# Design review: a minibinder for a DNA base-flipping protein from Chloroflexota

The target is a DNA base-flipping protein from Chloroflexota, and the sequence shown may be a single domain of it. The binder is a 63-residue minibinder with three helices. Structures and outcomes alike are computed from models and their interface scores; nothing here has been measured in the laboratory.

Target sequence: MNFNERVHALVKRIPPGRVISYGRVAFMLGVPRGARAVGWALHALPAKSAVPWHRVVNAHGQISPRGEEHTPALQRALLEAEGVEFGLHEVIPQSFFVNDPSELLPEITPPTSG

Starting binder sequence: QYEEDYYDFAYSSRPISEEELALFRELADDPADLREMLRFDYRLGAFGGMSREEFERFLEQFQ

Predicted structure:
């Protein structure tokens, strides 16, 4: 998989109601200096993508102010609908952050039996 | 606390570093993709006020 596909696959595993930073995504992919490239991979998504780009925020717990297609107002609304709360200065509390790979949803694989 | 200053931000208007630029070149699938990555960042101020003409000349190396 190329880098953008790897970003999308990892971001799909973030549980609803949780967030992760761009830098943490990059770190988990083995590209610790790749936070800016993660931002690009999410920016390039179409507006109707199933990838939950809204769950990625900056390391300060804030929404990026300059999205064109993925606007700050939309991101906030999607996060609030999932139960994320914005605290003082519009900062998402650390309790919402995914910091460890064990907190991610399982990869989507076809079930072998029911 | 967050891990490091390194993870302290992502997607920002600060100038792109030489290291970040080299990473974009390594990660892009083709030159057109790389040029679009760089145009996006130019709009956000990543090239320190480089003129549009200077920036387009800079992009010519990625064909």
């Amino acid at each position: 998989m190329n880098f953008n596909e790897r970003v999308h696959a990892l971001v799909k595993r973030i549980p609803p109601g949780r967030v992760i930073s761009y830098g943490r995504v990059a770190f988990m992919l083995g590209v610790p200096r790749g936070a800016r490239a993660v931002g690009w991979a999410l920016h390039a998504l179409p507006a109707k993508s199933a990838v939950p780009w809204h769950r990625v925020v900056n390391a300060h717990g804030q929404i990026s102010p300059r999205g064109e297609e993925h606007t700050p107002a939309l991101q906030r609304a999607l996060l609030e609908a999932e139960g994320v709360e914005f605290g003082l200065h519009e900062v998402i509390p650390q309790s919402f952050f995914v910091n460890d790979p064990s907190e991610l949803l399982p990869e989507i694989t076809p079930p072998t039996s029911g | 606390q967050y891990e490091e200053d390194y993870y302290d931000f992502a997607y920002s208007s600060r100038p792109i570093s030489e290291e970040e630029l080299a990473l974009f070149r390594e990660l892009a699938d083709d030159p057109a993709d790389l040029r679009e990555m760089l145009r996006f960042d130019y709009r956000l101020g990543a090239f320190g006020g480089m003129s549009r003409e200077e920036f387009e000349r800079f992009l010519e190396q990625f064909q």

The site is rich in positive charge, with target residues Arg24, Arg33 and Arg36 all within the binder's reach. The starting design answers with acids: its Glu3 pairs with target Arg24, Glu19 with Arg33, and both Glu20 and Asp41 with Arg36. Between these lie greasy contacts. On the binder's second helix, Leu23 rests on target Val31, Phe24 on Arg36 and Ala37, and Leu27 on Phe3. On its third helix, Glu36, Met37 and Phe40 line up against target Trp40. In the loops, the binder's Asp8 hydrogen-bonds to target His60, Asp29 does the same with Asn2, and the backbone of Arg14 hydrogen-bonds to Arg36.

Each round changes the current lead, which is replaced only when a variant is predicted to do better.

## 1. Lysine in place of Glu20

Lysine in place of Glu20, on the binder's second helix, produces looser predicted binding than the starting design, which remains the current lead. Glu20 forms a salt bridge with target Arg36. The model of the variant is too uncertain to show what the lysine does instead. The likely problem is charge: a positive side chain replaces a negative one beside an arginine.

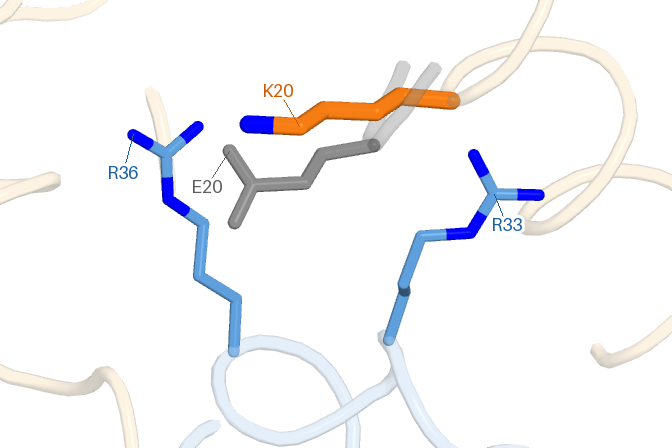
Close-up of lysine in place of the binder's Glu20, with the old side chain in gray, the new one in orange and target residues Arg33 and Arg36 in blue. Throughout, dashed lines are the polar contacts of just the one model drawn; the description keeps to bonds found in a majority of the models.

## 2. Tryptophan in place of Glu3, tyrosine in place of Arg14

The effect of tryptophan in place of Glu3 and tyrosine in place of Arg14 on predicted binding is detrimental, and the current lead stands. Glu3, on the first helix, pairs with target Arg24. Arg14, in the loop, hydrogen-bonds to target Arg36 through its backbone while its own positive charge sits close to that arginine. No reliable placement emerges for either new side chain. The loss of the Glu3 charge pair may contribute, but the two changes are not separated.

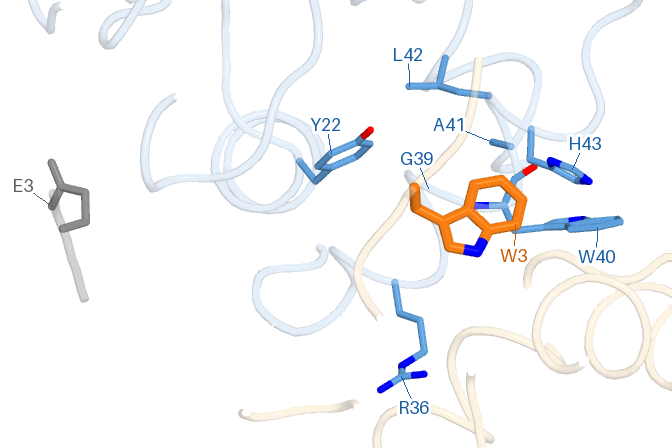
Close-up of tryptophan in place of the binder's Glu3, laid onto the earlier design's pose, near target residues Tyr22, Arg36 and Trp40.

## 3. Leucine in place of Ala10, phenylalanine in place of Arg14

It would seem that leucine in place of Ala10 together with phenylalanine in place of Arg14 leaves predicted affinity for the target lower, so the current lead is kept. Both residues sit in the loop between the first two helices. Ala10 makes no steady contact with the target, and Arg14 contributes its backbone hydrogen bond to target Arg36. The variant's pose cannot be trusted in detail. Two bulkier greasy side chains may fit this loop poorly, though the contacts cannot confirm it.

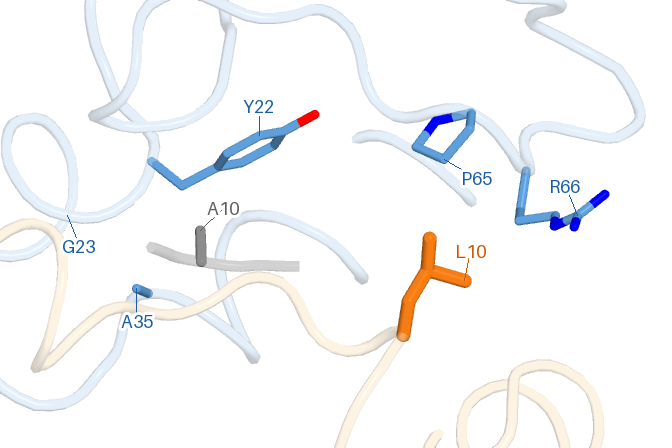
Close-up of leucine in place of the binder's Ala10, laid onto the earlier design's pose, near target residues Tyr22, Ala35 and Arg66.

## 4. Lysine in place of Asp29, glutamate in place of Asp33

Given lysine in place of Asp29 and glutamate in place of Asp33, the model would expect binding that is greatly improved, and this variant becomes the current lead. Asp29, in the loop before the third helix, gives up its hydrogen bond to target Asn2, and the lysine only grazes that residue. Asp33, at the start of the third helix, has no steady contact. As glutamate, it hydrogen-bonds to target Asn4 and Trp40 and lies against Trp40. The extra length of glutamate probably helps it reach them. The whole pose also shifts, so the gain belongs to the pair rather than to either change alone.

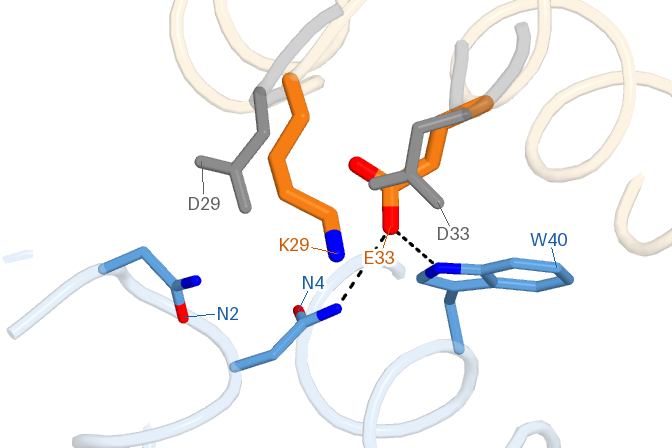
Close-up of glutamate in place of the binder's Asp33 and lysine in place of Asp29, with target residues Asn2, Asn4 and Trp40.

## 5. Tryptophan in place of Asp41

Following tryptophan in place of Asp41, the modelled complex shows improved binding, and the change is carried forward. Position 41 is on the binder's third helix. In the current lead's pose, Asp41 lies against target Arg36, and the tryptophan takes over that contact. A large aromatic ring can cover more of the arginine's long side chain, which plausibly explains the gain. The pose shifts again, and the binder's Phe9 loses its contact with target Tyr22.

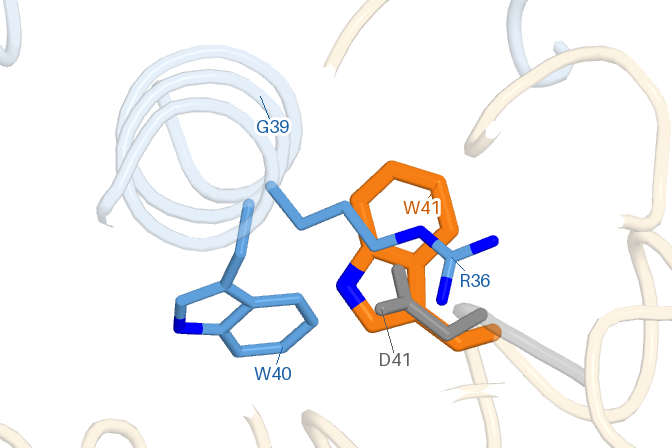
Close-up of tryptophan in place of the binder's Asp41, with target residues Arg36, Gly39 and Trp40.

## 6. Methionine in place of Glu3

Methionine in place of Glu3 produces predicted binding equivalent to the current lead's, which stays as it is. After the shifts in pose, Glu3 no longer has a steady partner on the target, and the methionine finds none either. With nothing to lose at this position, an even result is unsurprising. Elsewhere, the binder's Glu19 loses some of its contact with target Arg33.

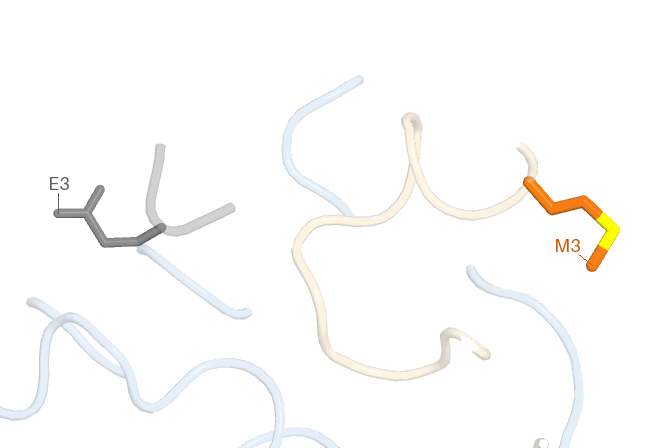
Close-up of methionine in place of the binder's Glu3, with the old binder laid onto the new pose and no target residue close enough to be drawn.

## 7. Glutamine in place of Arg14

The effect of glutamine in place of Arg14 on predicted binding is neutral, and the current lead is unchanged. The loop's hydrogen bond to target Arg36 comes from the backbone at position 14, so it survives the swap. The glutamine also removes a positive charge from beside that arginine, yet this brings no visible benefit. The binder's Trp41 gains a hydrogen bond to the backbone of Arg36 and a contact with Gly39, while Glu19 loses contact with Arg33.

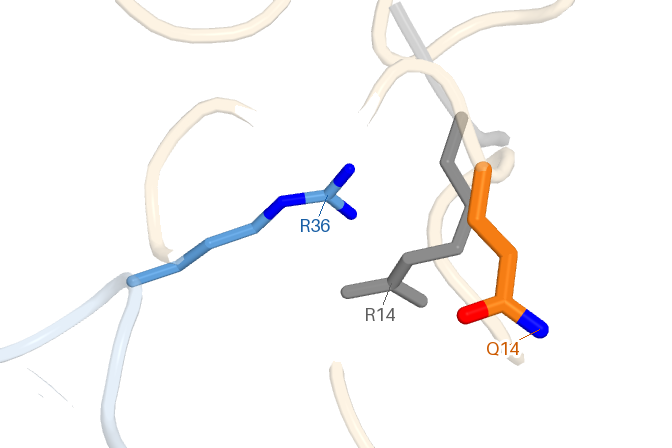
Close-up of glutamine in place of the binder's Arg14, with target residue Arg36.

## 8. Aspartate in place of Ile16, tryptophan in place of Glu33

It would seem that aspartate in place of Ile16 with tryptophan in place of Glu33 leaves predicted affinity far lower, and the pair is dropped. Ile16, at the end of the loop, rests on target Arg36. Glu33 hydrogen-bonds to target Asn4 and Trp40. The variant yields no dependable pose, so its new contacts are unknown. Tryptophan cannot replace the carboxylate of Glu33, which may be part of the cost, but the share of each change is open.

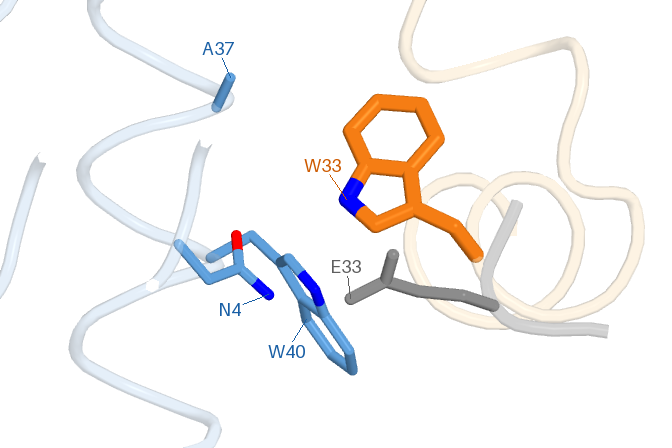
Close-up of tryptophan in place of the binder's Glu33, laid onto the earlier design's pose, near target residues Asn4, Ala37 and Trp40.

## 9. Tyrosine in place of Glu4, tryptophan in place of Glu19

Given tyrosine in place of Glu4 and tryptophan in place of Glu19, the model would expect binding that is unaltered, and the current lead remains. On the first helix, Glu4 touches target Gly23, a contact the tyrosine loses. On the second, Glu19 has a salt bridge with target Arg33; the tryptophan gives that up but still lies against the arginine. Aromatic contact may make up for the lost charge pair. Trp41 again gains its contacts with Arg36 and Gly39, while the binder's Leu23 moves off Arg33.

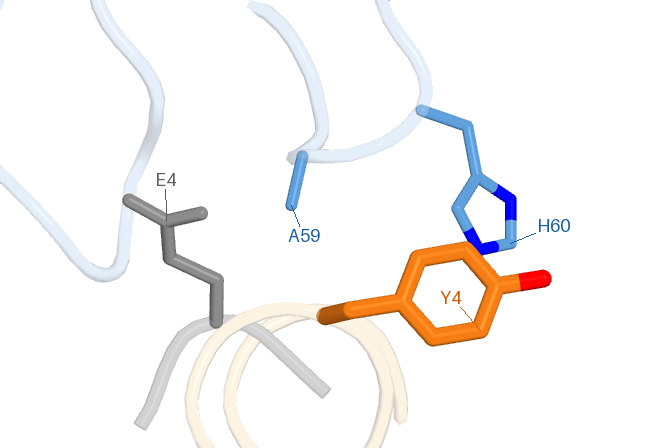
Close-up of tyrosine in place of the binder's Glu4, with the old binder laid onto the new pose and target residues Ala59 and His60.

## 10. Phenylalanine in place of Leu27, methionine in place of Glu33

Following phenylalanine in place of Leu27 and methionine in place of Glu33, the modelled complex shows impaired binding, and neither change is kept. At the end of the second helix, Leu27 touches target Phe3; the phenylalanine touches Phe3, Val31 and Ala37. Methionine, however, has only faint contact with Asn4 and Trp40, where Glu33 hydrogen-bonds to both. Losing those polar contacts may outweigh the added greasy ones, though the pose also moves.

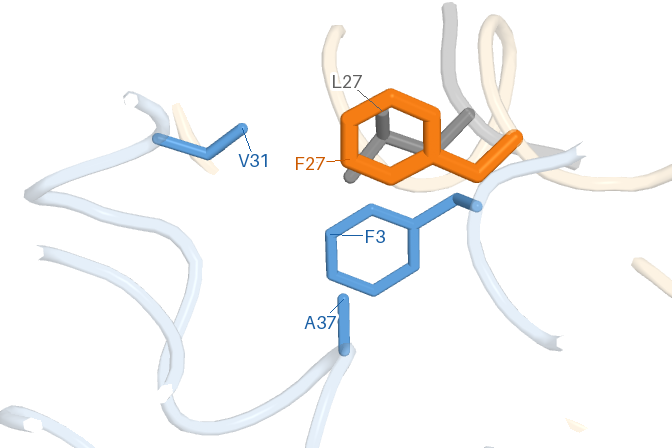
Close-up of phenylalanine in place of the binder's Leu27, with target residues Phe3, Val31 and Ala37.

## 11. Glutamine in place of Glu3, proline in place of Ile16

Glutamine in place of Glu3 with proline in place of Ile16 produces looser predicted binding than the current lead, which holds its place. Position 3 has no steady contact before or after. Ile16 rests on target Arg36, whereas the smaller proline makes only slight contact there. That lost greasy surface is a plausible cause, but the pair is not separated. Glu19 also loses contact with Arg33.

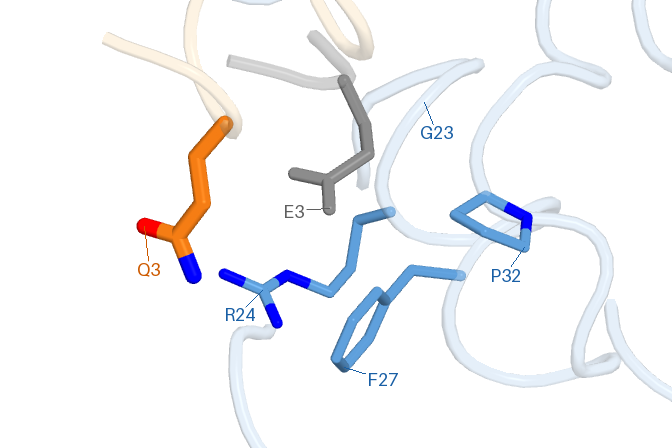
Close-up of glutamine in place of the binder's Glu3, with target residues Gly23, Arg24 and Phe27.

## 12. Glutamine in place of Asp5, glycine in place of Leu27

The effect of glutamine in place of Asp5 and glycine in place of Leu27 on predicted binding is strongly detrimental, and the current lead stays. Asp5, on the first helix, has only a passing contact with target His60, and the glutamine has none. Leu27 loses its side chain and with it the contact with target Phe3, though the glycine's backbone hydrogen-bonds to Asn4. Glu33 loses its hydrogen bonds to Asn4 and Trp40. The missing greasy side chain is the likelier weakness.

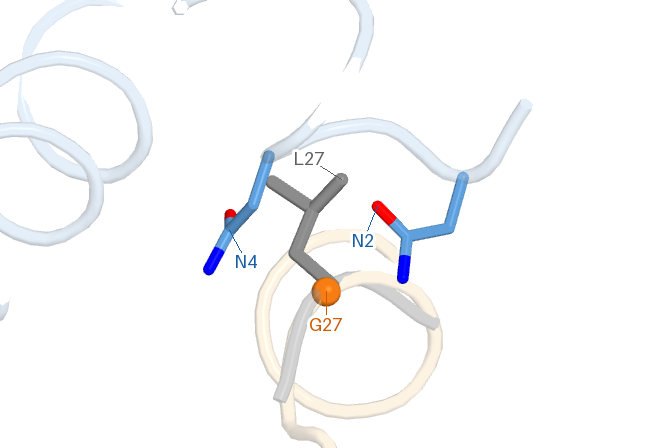
Close-up of glycine in place of the binder's Leu27, with the old binder laid onto the new pose and target residues Asn2 and Asn4.

## 13. Aspartate in place of Glu4, phenylalanine in place of Trp41

It would seem that aspartate in place of Glu4 with phenylalanine in place of Trp41 leaves predicted affinity higher, and the pair becomes part of the current lead. Glu4 touches target Gly23, while the aspartate hydrogen-bonds to Ser21. Phe41 keeps the aromatic contact with target Arg36 using a smaller ring. The new hydrogen bond may help, but the contacts do not show which change matters more.

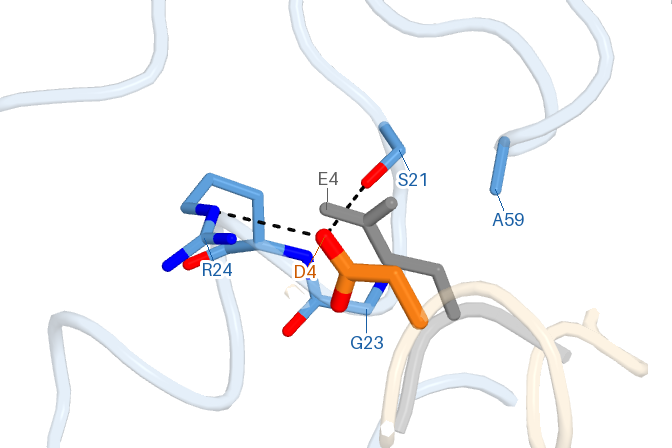
Close-up of aspartate in place of the binder's Glu4, with target residues Ser21, Gly23 and Arg24.

## 14. Methionine in place of Phe24, asparagine in place of Phe41

Given methionine in place of Phe24 and asparagine in place of Phe41, the model would expect binding that is much diminished, so the current lead is retained. On the second helix, Phe24 covers target Arg36 and Ala37; methionine keeps only the arginine. Asparagine still touches Arg36, but it is small and polar where the ring was broad. Losing two aromatic rings around one arginine is a reasonable explanation. The pose shifts, and loop contacts with Tyr22, Ser64 and Arg36 disappear.

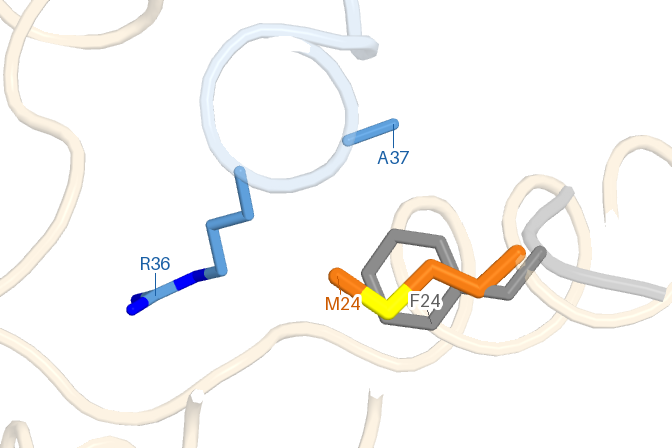
Close-up of methionine in place of the binder's Phe24, with target residues Arg36 and Ala37.

## 15. Methionine in place of Phe9, alanine in place of Phe24

Following methionine in place of Phe9 and alanine in place of Phe24, the modelled complex shows impaired binding, and the current lead is unchanged. In the loop, Phe9 lies against target Arg36, while the methionine turns up against Tyr22. Alanine at position 24 is too short to keep any steady contact, which probably hurts. The pose moves as well, and the binder's Met37 loses its contact with Ala37.

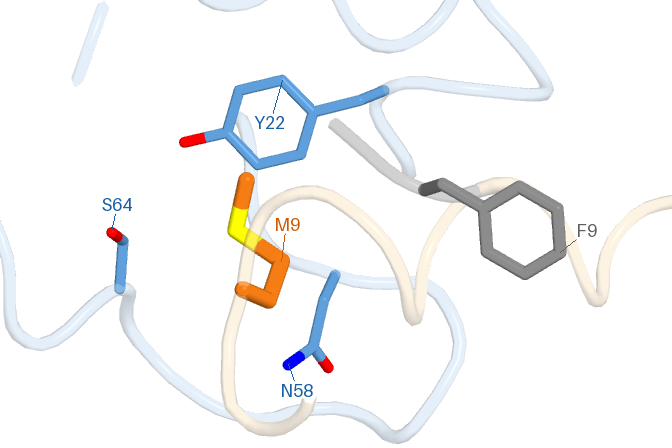
Close-up of methionine in place of the binder's Phe9, with the old binder laid onto the new pose and target residues Tyr22, Asn58 and Ser64.

## 16. Methionine in place of Glu3, lysine in place of Glu20

Methionine in place of Glu3 with lysine in place of Glu20 produces far looser predicted binding than the current lead, which is kept. Glu3 has only slight contact with target Phe27, and the methionine has none. Glu20 gives up its salt bridge with Arg36. The lysine side chain hydrogen-bonds to the backbone of Arg33, but its positive charge sits close to that arginine's own. This repulsion is the likelier trouble, in line with the poor result for lysine alone in round 1.

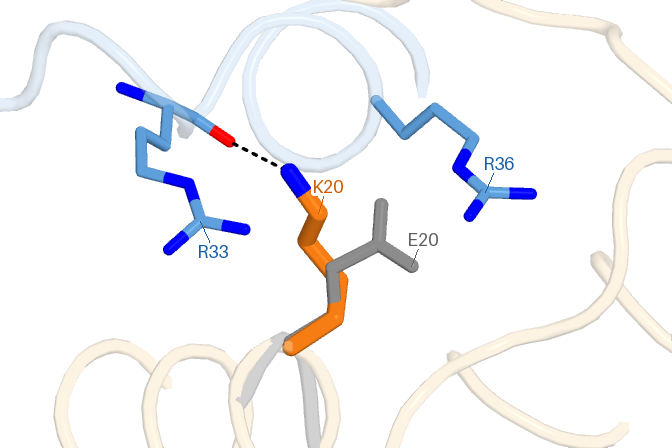
Close-up of lysine in place of the binder's Glu20, with target residues Arg33 and Arg36.

## 17. Isoleucine in place of Glu19, arginine in place of Glu20

The effect of isoleucine in place of Glu19 and arginine in place of Glu20 on predicted binding is strongly detrimental, and the current lead stands. These neighbors on the second helix hold salt bridges with target Arg33 and Arg36 respectively. The variant has no pose clear enough to read. Removing both acids, and adding a positive charge in an arginine-rich patch, is the probable reason.

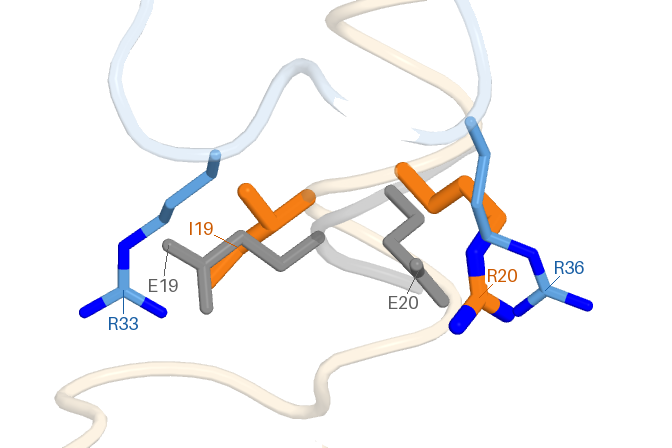
Close-up of isoleucine in place of the binder's Glu19 and arginine in place of Glu20, laid onto the earlier design's pose, with target residues Arg33 and Arg36.

## The final design

The best design overall is the lead set in round 13. It carries aspartate at position 4, lysine at 29, glutamate at 33 and phenylalanine at 41, and its predicted binding is far stronger than the starting design's.

Final binder sequence: QYEDDYYDFAYSSRPISEEELALFRELAKDPAELREMLRFFYRLGAFGGMSREEFERFLEQFQ

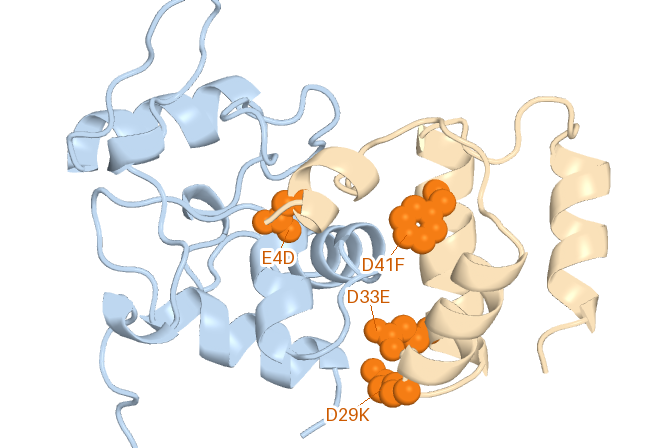
The whole final complex, with the target in pale blue, the binder in pale orange and the side chains that differ from the start as orange spheres.

## What this target wants from a binder

The predictions favor a binder that meets the target's arginines with acids and aromatic rings. Position 20 needs a negative side chain facing target Arg36: lysine fails there alone, and both lysine and arginine fail in pairs. Position 19 is more forgiving. Glutamate pairs with Arg33, and tryptophan holds even in company, but isoleucine appears only in a failed pair.

Position 41 favors an aromatic side chain against Arg36. Tryptophan improves on aspartate by itself, phenylalanine does well alongside another change, and asparagine appears only in a poor pair. Phe24 looks worth keeping for the same arginine, although its replacements are never tested alone.

Glutamate at position 33 suits the polar and aromatic corner formed by target Asn4 and Trp40; tryptophan and methionine there both come with losses, each in a pair. Leu27 and Ile16 appear to be useful greasy contacts, with the same caveat. Position 3 tolerates methionine, and position 14 tolerates glutamine, since the backbone there does the work.

The clearest thing to avoid is positive charge at position 20. The predictions also advise against trimming the greasy side chains of the second helix or trading away Glu33.